Mutating an antibody Fv against a phage baseplate protein

The target is a phage baseplate protein from Spartinivicinus ruber: MTMQGVDRTTGKTLSGLTQLKSRLQQVLSTPIGARIKRRAFGSRVPDLLGRNVSPEAALKAQVYTLEALINPANGVLDFQCQVCRVTVNSDHTGFAIYLQGLWQDQLITLEFAL

The starting Fv, numbered sequentially along each chain: VH: EVQLVESGGGLVQPGGSLRLSCAASGFTVSSSQMHWVRQAPGKGLEWVGWIRPSGGKTDYADSVKGRFTISADTSKNTAYLQMNSLRAEDTAVYYCARLGMYFDYWGQGTLVTVSS VL: DIQMTQSPSSLSASVGDRVTITCRASQDIGKVLAWYQQKPGKAPKLLIYSADKLQSGVPSRFSGSGSGTDFTLTISSLQPEDFATYYCQQMLLAPFTFGQGTKVEIK

Computed backbone of the complex, before any changes:
């Protein structure tokens, strides 16, 4: 049995995951229509942000997150979401977004704060 | 109410086979991720593998790959762990768990003893 | 694979003590980490998810912290029912590996 630190495959996957997370962060935090040259890019999640957001808004954010994940304009169809959960963050100003699914045939978890 | 009940554990000889069952209620196995985790007596937890029956995806820890197979029967709302070519080091309590955000629902476990 | 290393392997503490258990990941896992409590003969119970979020029904004396590779579970005032083994687990990338566990004994 090999007791090496990071094997090359794991290191390569983690590097790609960082890039995927960056892409998804941009999608989820960008209002649709905000990019002049890519008006279909983004999500409706920012429409729900504000002071004292509610658990009801978190359910809507969950729907809007899933909507954004299937939008081809966002360039994130390489991630096949299987679990999407959204909760209100601790200061009630935004959301904690939990995504789990398949990326390059590997099961991964991504977490975002908006 | 989500519940998971493992069964099928017992005593088996090295080289033998055993099939474990994980009967689920309170949710649908076909649209869920079902995971197996084992714990050797007096030892820590070891993730074994998973299935998502929708789409037929499975994966396994290296320690069991090629010997264990996870499957599901959606009509019975049950996941299975088929264990072949069993070794003494496979002796453990086997838990099934459903993945929500993290493993928040576990069964009670079923003991598998691999011994001559 | 991402290895998870816990420290200490065991500890003894008195009721009312502040207890700290650490977990180190071999790779940056962000905050994608859970803590579990396991009592003898029972299945593990989720305590902390996403490194620092308390699972419903878990007493507020439990807390988690950390990001990246270094994580901590704290019990602010140890109670007799906290005698158990505690495990961390990374959930960033399968296989979803566990730490080796920390046994907490009340003395």
């Amino acid at each position: 049995m090999t007791m090496q630190g990071v094997d090359r495959t794991t290191g390569k996957t983690l590097s790609g995951l960082t890039q995927l997370k960056s892409r998804l962060q941009q999608v989820l935090s960008t209002p649709i229509g905000a990019r002049i040259k890519r008006r279909a890019f983004g999500s409706r999640v920012p429409d729900l942000l504000g002071r004292n957001v509610s658990p009801e808004a978190a359910l809507k954010a969950q729907v809007y997150t899933l909507e954004a994940l299937i939008n081809p304009a966002n360039g994130v169809l390489d991630f096949q979401c299987q679990v999407c959960r959204v909760t209100v963050n601790s200061d009630h100003t935004g959301f904690a977004i939990y995504l789990q699914g398949l990326w390059q045939d590997q099961l991964i978890t991504l977490e975002f704060a908006l | 109410e989500v519940q998971l009940v493992e069964s099928g554990g017992g005593l088996v000889q090295p080289g033998g086979s055993l099939r474990l069952s994980c009967a689920a209620s309170g949710f649908t196995v076909s649209s869920s991720q079902m995971h197996w985790v084992r714990q050797a007596p007096g030892k820590g937890l070891e993730w074994v593998g998973w299935i998502r029956p929708s789409g037929g995806k499975t994966d396994y820890a290296d320690s069991v790959k090629g010997r264990f197979t996870i499957s599901a029967d959606t009509s019975k709302n049950t996941a299975y762990l088929q264990m072949n070519s069993l070794r003494a080091e496979d002796t453990a309590v086997y838990y099934c768990a459903r993945l929500g955000m993290y493993f928040d629902y576990w069964g009670q476990g079923t003991l598998v003893t691999v011994s001559s | 694979d991402i290895q998870m290393t816990q420290s200490p392997s065991s500890l003894s503490a008195s009721v009312g003590d502040r207890v700290t258990i650490t977990c180190r990941a071999s790779q940056d896992i962000g905050k994608v980490l859970a803590w579990y409590q396991q009592k003898p003969g029972k299945a593990p119970k989720l305590l902390i998810y996403s490194a620092d979020k308390l699972q419903s029904g878990v007493p507020s004396r439990f807390s988690g912290s950390g990001s990246g590779t270094d994580f901590t579970l704290t019990i602010s005032s140890l109670q007799p029912e906290d005698f158990a083994t505690y495990y961390c687990q990374q959930m960033l990338l399968a296989p979803f590996t566990f730490g080796q566990g920390t046994k907490v004994e009340i003395k």

All structures and binding effects here are predictions from computer-generated models, not measurements.

1. Light Val32, in CDR-L1, packs against target Thr109 and Glu111. Were the binder to carry light V32P, how would it fare against the starting design? Result: Likely better, and the mutation is kept. Proline retains both contacts, and heavy Lys57 gains a salt bridge to target Asp105. The ring may help by stiffening the loop.

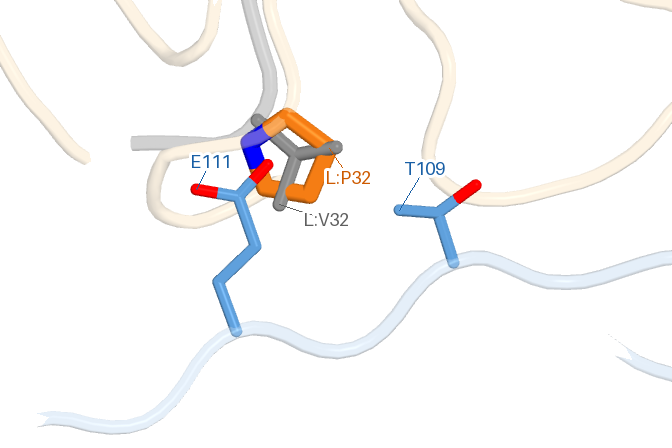
Light V32P beside target Thr109 and Glu111, with the old side chain gray, the new one orange and target residues blue. In every panel, a dashed line is a polar contact in that particular model; a bond that most other predictions lack is treated as absent in the text.

2. Light Gln27 touches target Val6 and Leu14, while light Ala94, in CDR-L3, pairs its backbone with target Leu107. Is light Q27H/A94T predicted to strengthen or weaken binding? Result: Predicted to strengthen it, so both mutations carry forward. Histidine lies against target Thr10 and Leu14. Threonine keeps the pairing, packs against Leu107 and adds a backbone hydrogen bond to target Gln106. Either could be responsible.

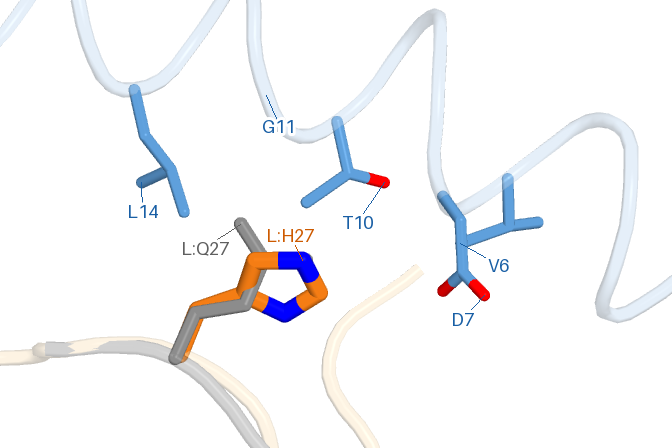
Light Q27H with target Val6, Thr10 and Leu14.

3. Light Pro32 rests on target Thr109 and Glu111. True or false: with light P32H, predicted binding falls below that of the best design so far. Result: True, so proline stays. Histidine trades Glu111 for target Leu110, and light Ser50 loses its hydrogen bond to Glu111. This spot seems to suit a compact side chain.

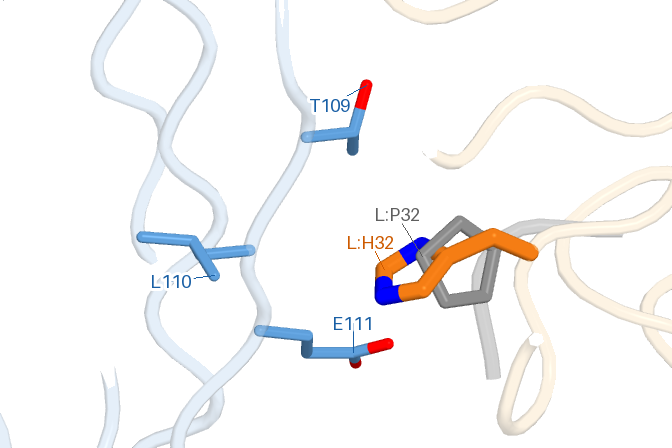
Light P32H with target Thr109, Leu110 and Glu111.

4. Heavy Tyr102, in CDR-H3, packs against target Tyr98 and hydrogen-bonds to Glu111. Light Leu92 touches target Leu17 and pairs backbones with Thr109. What would you expect heavy Y102Q/light L92R to do to binding? Result: Probably nothing, and neither is kept. Glutamine makes no lasting contact. Arginine retains leucine's contacts and adds a salt bridge to Glu111 and another hydrogen bond to Thr109, though it nears the positive target Lys21. Gains and losses may cancel.

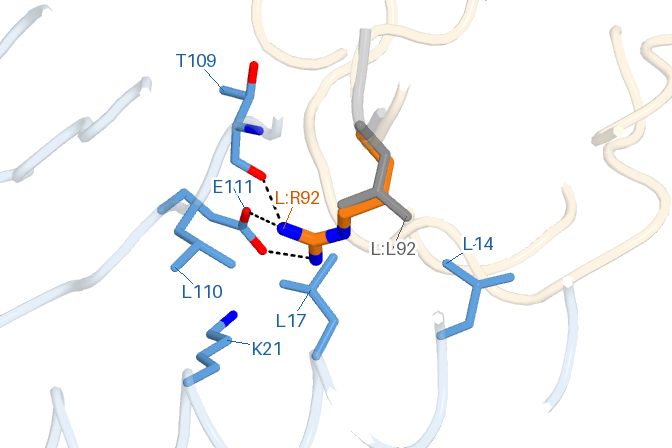
Light L92R with target Leu17, Lys21, Thr109 and Glu111.

5. Light Met91 hydrogen-bonds through its backbone to target Thr109. Does light M91E make a weaker binder? Result: Yes, it is predicted to be weaker and is dropped. The bond survives, but heavy Tyr102 comes off target Tyr98. Glutamate may bring a charge where nothing compensates for it.

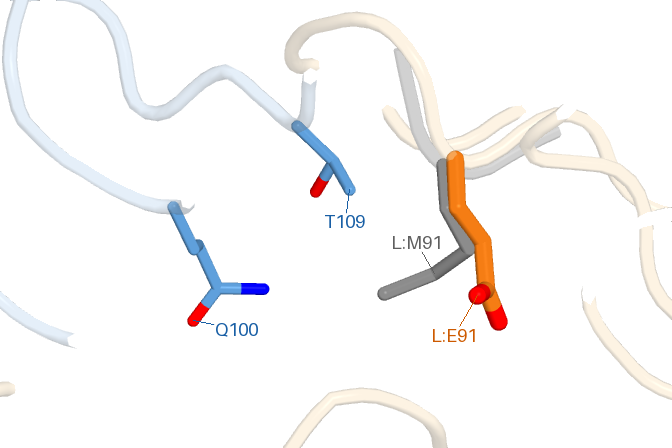
Light M91E with target Gln100 and Thr109.

6. Light Leu92 still meets target Leu17 and the Thr109 backbone. How would light L92Q fare against the best design so far? Result: Likely on par, so leucine stays for now. Glutamine makes the same contacts, suggesting that they do not require a hydrophobic side chain.

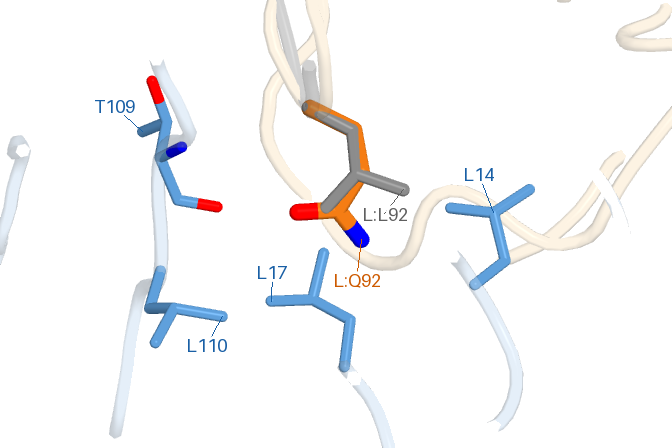
Light L92Q with target Leu17 and Thr109.

7. Light Leu93 only grazes target Thr13, Leu14 and Gln106 through Ile108. Is light L93F predicted to strengthen or weaken binding? Result: Neither; predicted binding stays about the same, and leucine remains. The ring packs against target Thr13, Leu14, Leu17, Gln106 and Ile108, yet this fuller contact brings no evident gain.

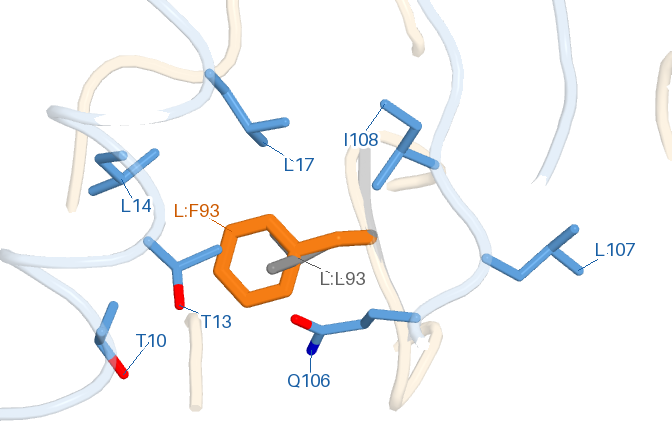
Light L93F with target Thr13, Leu14, Leu17, Gln106 and Ile108.

8. Light Lys53, in CDR-L2, has no stable contact, and light Leu92 sits against target Leu17 and Thr109. True or false: light K53Y/L92R binds less well than the best design so far. Result: False; it is predicted to bind better, and both mutations are kept. Tyrosine hydrogen-bonds to target Thr87 and packs against Tyr98. Arginine again bridges to target Glu111 and adds a hydrogen bond to Thr109. Heavy Met101 also gains target Val83, Leu99 and Gln100. Charge pairing and broader packing may both contribute.

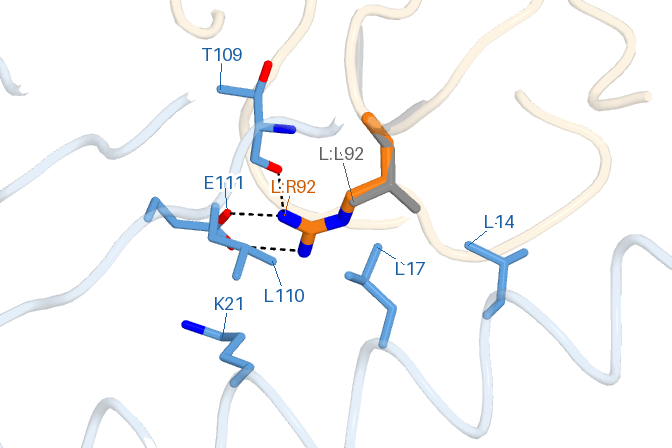
Light L92R with target Leu17, Lys21, Thr109 and Glu111.

9. Light Tyr49, in the framework, packs against target Arg85, and light Tyr53 engages target Thr87 and Tyr98. What would you expect of light Y49K/Y53L? Result: Probably no change in binding, and both tyrosines stay. Lysine holds no contact and leucine just brushes Tyr98, so the tyrosines' contacts appear dispensable.

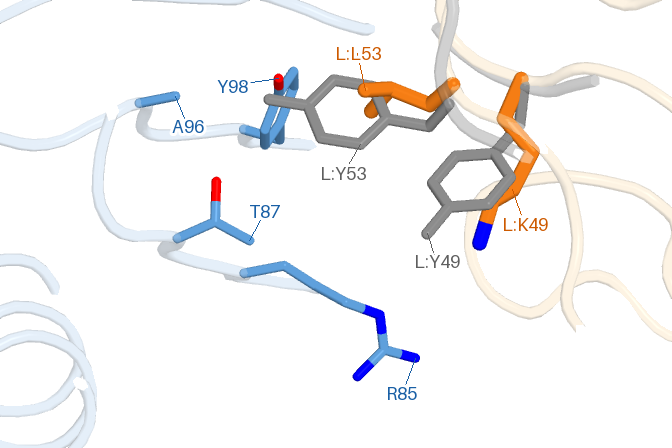
Light Y49K/Y53L with target Arg85, Thr87 and Tyr98.

10. Light Ser50 touches target Tyr98, and light Phe96, in CDR-L3, packs against target Leu107. Does light S50A/F96W make a weaker binder? Result: Yes, predicted binding weakens, and the mutant is dropped. Both contacts persist and tryptophan also reaches target Gln100, but heavy Met101 loses target Leu99. The larger ring may crowd the site, though the lost serine hydroxyl could also matter.

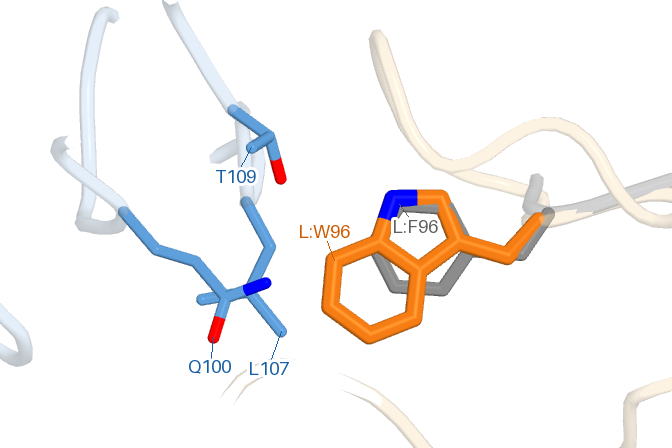
Light F96W with target Gln100, Leu107 and Thr109.

11. Heavy Gln33, in CDR-H1, hydrogen-bonds to target Gln82 and touches Leu107. Light Thr94 engages target Gln106 and Leu107. How would heavy Q33N/light T94A fare? Result: Likely on par with the best design so far, which stands. Asparagine keeps only the Gln82 bond, and alanine only the Leu107 backbone pairing. Those bonds may matter more than the lost contacts.

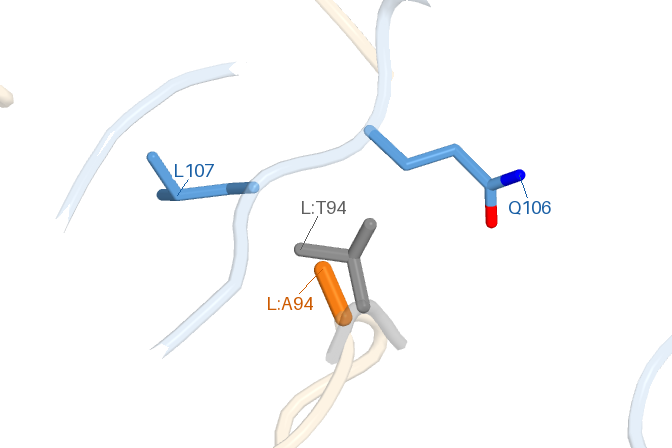
Light T94A with target Gln106 and Leu107.

12. Heavy Met101, in CDR-H3, spans target Val83, Arg85, Tyr98, Leu99, Gln100 and Thr109, while light Arg92 bridges to target Glu111. Is heavy M101I/light R92L predicted to strengthen or weaken binding? Result: Predicted to weaken it, so neither is kept. Isoleucine packs against only Val83 and Tyr98, the salt bridge disappears, and light Tyr53 loses its contacts. Either mutation could be costly.

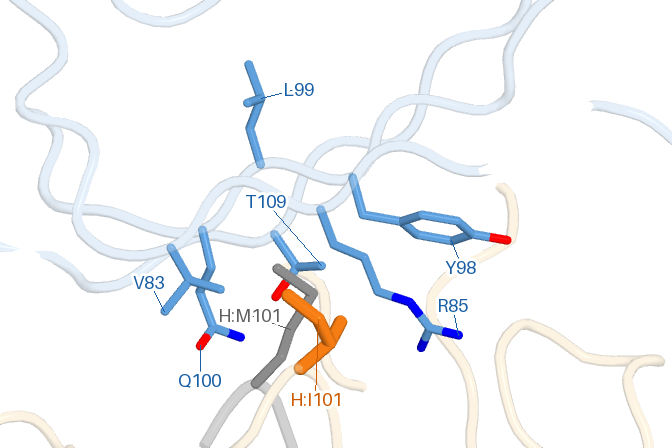
Heavy M101I with target Val83, Arg85, Tyr98, Leu99, Gln100 and Thr109.

13. Heavy Tyr102 now only skims target Thr109. True or false: heavy Y102Q alone lowers predicted binding. Result: True, by a large margin, and tyrosine stays. Glutamine grazes target Tyr98 and Gln100, while heavy Met101 loses its packing against target Leu99 and Gln100. Direct contacts hardly explain the drop; the ring may brace CDR-H3. In mutant 4, accompanying L92R on an earlier design, any such cost may have been offset.

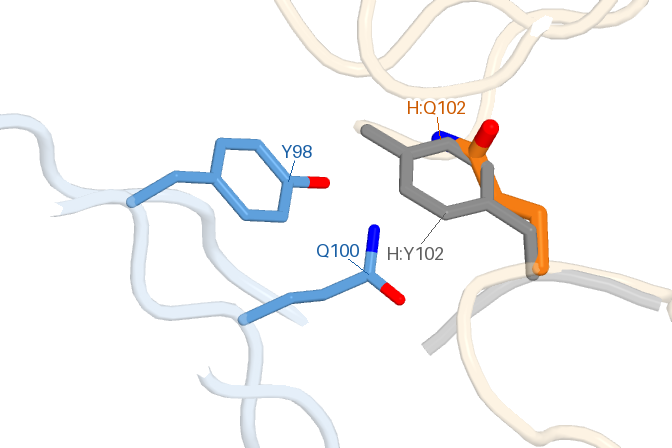
Heavy Y102Q with target Tyr98 and Gln100, the old binder overlaid on the new pose.

14. Heavy Asp59, in CDR-H2, lies at the fringe of target Asp105. What would you expect heavy D59H to do? Result: Probably nothing, and it is not kept. Histidine only brushes target Asp105 and Gln106, presumably too lightly for the change in charge to matter.

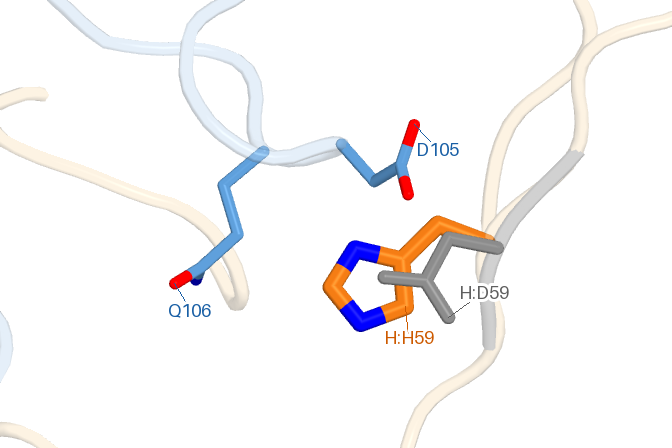
Heavy D59H with target Asp105 and Gln106.

15. Heavy Met101 still spreads across the target strands around Val83 and Tyr98. Does heavy M101I alone make a weaker binder? Result: Yes, it is predicted to be weaker, so methionine stays. Isoleucine packs against just target Arg85 and Tyr98, its backbone hydrogen bond moves from Gln100 to Tyr98, and light Tyr53 again disengages. A shorter, branched side chain apparently cannot match methionine's flexible reach.

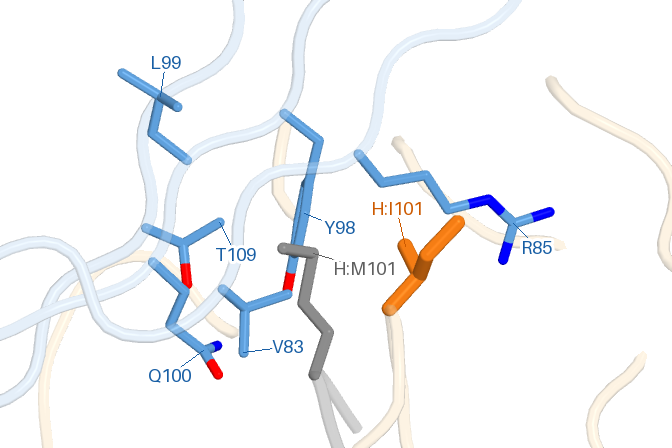
Heavy M101I with target Val83, Arg85, Tyr98 and Gln100.

16. Heavy Gly100 lightly touches target Val83 and Gln100, and light Phe96 rests on target Leu107. How would heavy G100Q/light F96R fare? Result: Likely far worse than the best design so far, and it is dropped. No reliable bound arrangement emerges, so its contacts are unknown. Added bulk in place of glycine, or a charge beside Leu107, could be to blame.

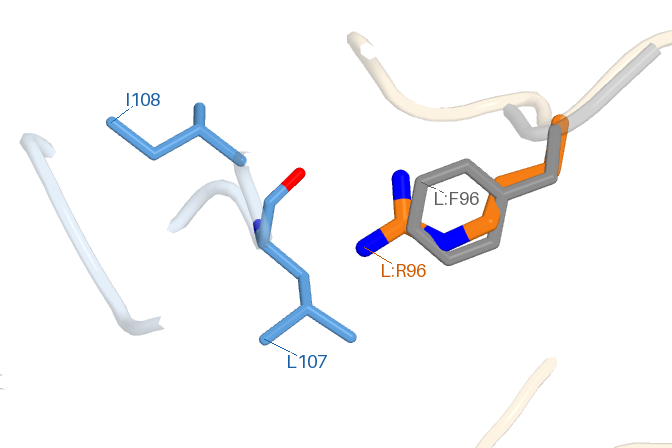
Light F96R with target Leu107 and Ile108, the mutant overlaid on the earlier design's pose.

17. Light Phe96 sets its ring against target Leu107. Is light F96M predicted to strengthen or weaken binding? Result: Predicted to weaken it, so phenylalanine stays. Methionine still touches Leu107, but heavy Met101 loses target Leu99, and light Tyr53 loses target Thr87 and Tyr98. A rigid ring of phenylalanine's size may hold the interface in place.

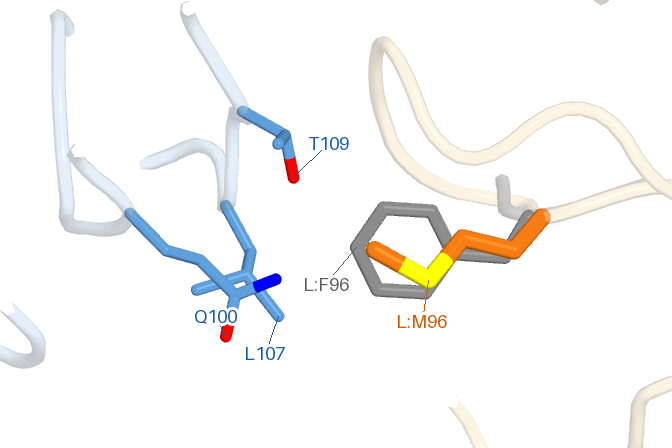
Light F96M with target Gln100, Leu107 and Thr109.

The best design overall is mutant 8, which carries light Q27H/V32P/K53Y/L92R/A94T and is predicted to bind far better than the start: VH: EVQLVESGGGLVQPGGSLRLSCAASGFTVSSSQMHWVRQAPGKGLEWVGWIRPSGGKTDYADSVKGRFTISADTSKNTAYLQMNSLRAEDTAVYYCARLGMYFDYWGQGTLVTVSS VL: DIQMTQSPSSLSASVGDRVTITCRASHDIGKPLAWYQQKPGKAPKLLIYSADYLQSGVPSRFSGSGSGTDFTLTISSLQPEDFATYYCQQMRLTPFTFGQGTKVEIK

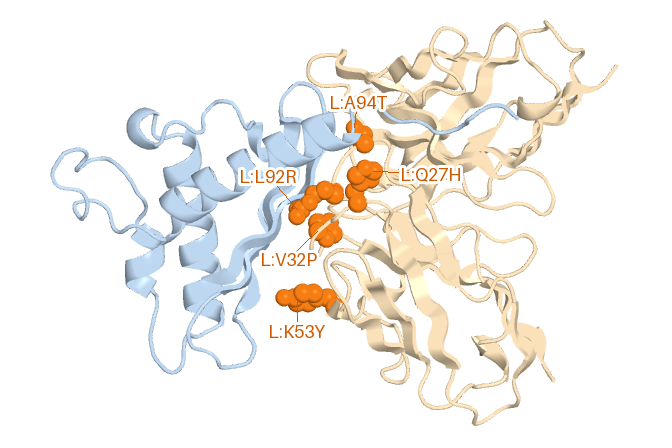
The whole final complex, with the target pale blue, the binder pale orange and side chains that differ from the start as orange spheres.

What does this target want? The predictions favor a binder that pairs CDR-L3's backbone with the target strand at Leu107 and Thr109 and covers the neighboring strands with CDR-H3. They favor a long, flexible methionine at heavy 101, tyrosine at heavy 102, phenylalanine at light 96 and a compact proline at light 32. Arginine at light 92, facing target Glu111, and histidine at light 27, against target Thr10 and Leu14, belong to improved pairs but are never tested alone. Heavy 33 and 59 and light 49, 53, 93 and 94 tolerate the alternatives tried.

The predictions argue against glutamate at light 91, histidine at light 32, isoleucine at heavy 101 and glutamine at heavy 102. Every mutant replacing light Phe96 fares worse, especially the one that also replaces heavy Gly100.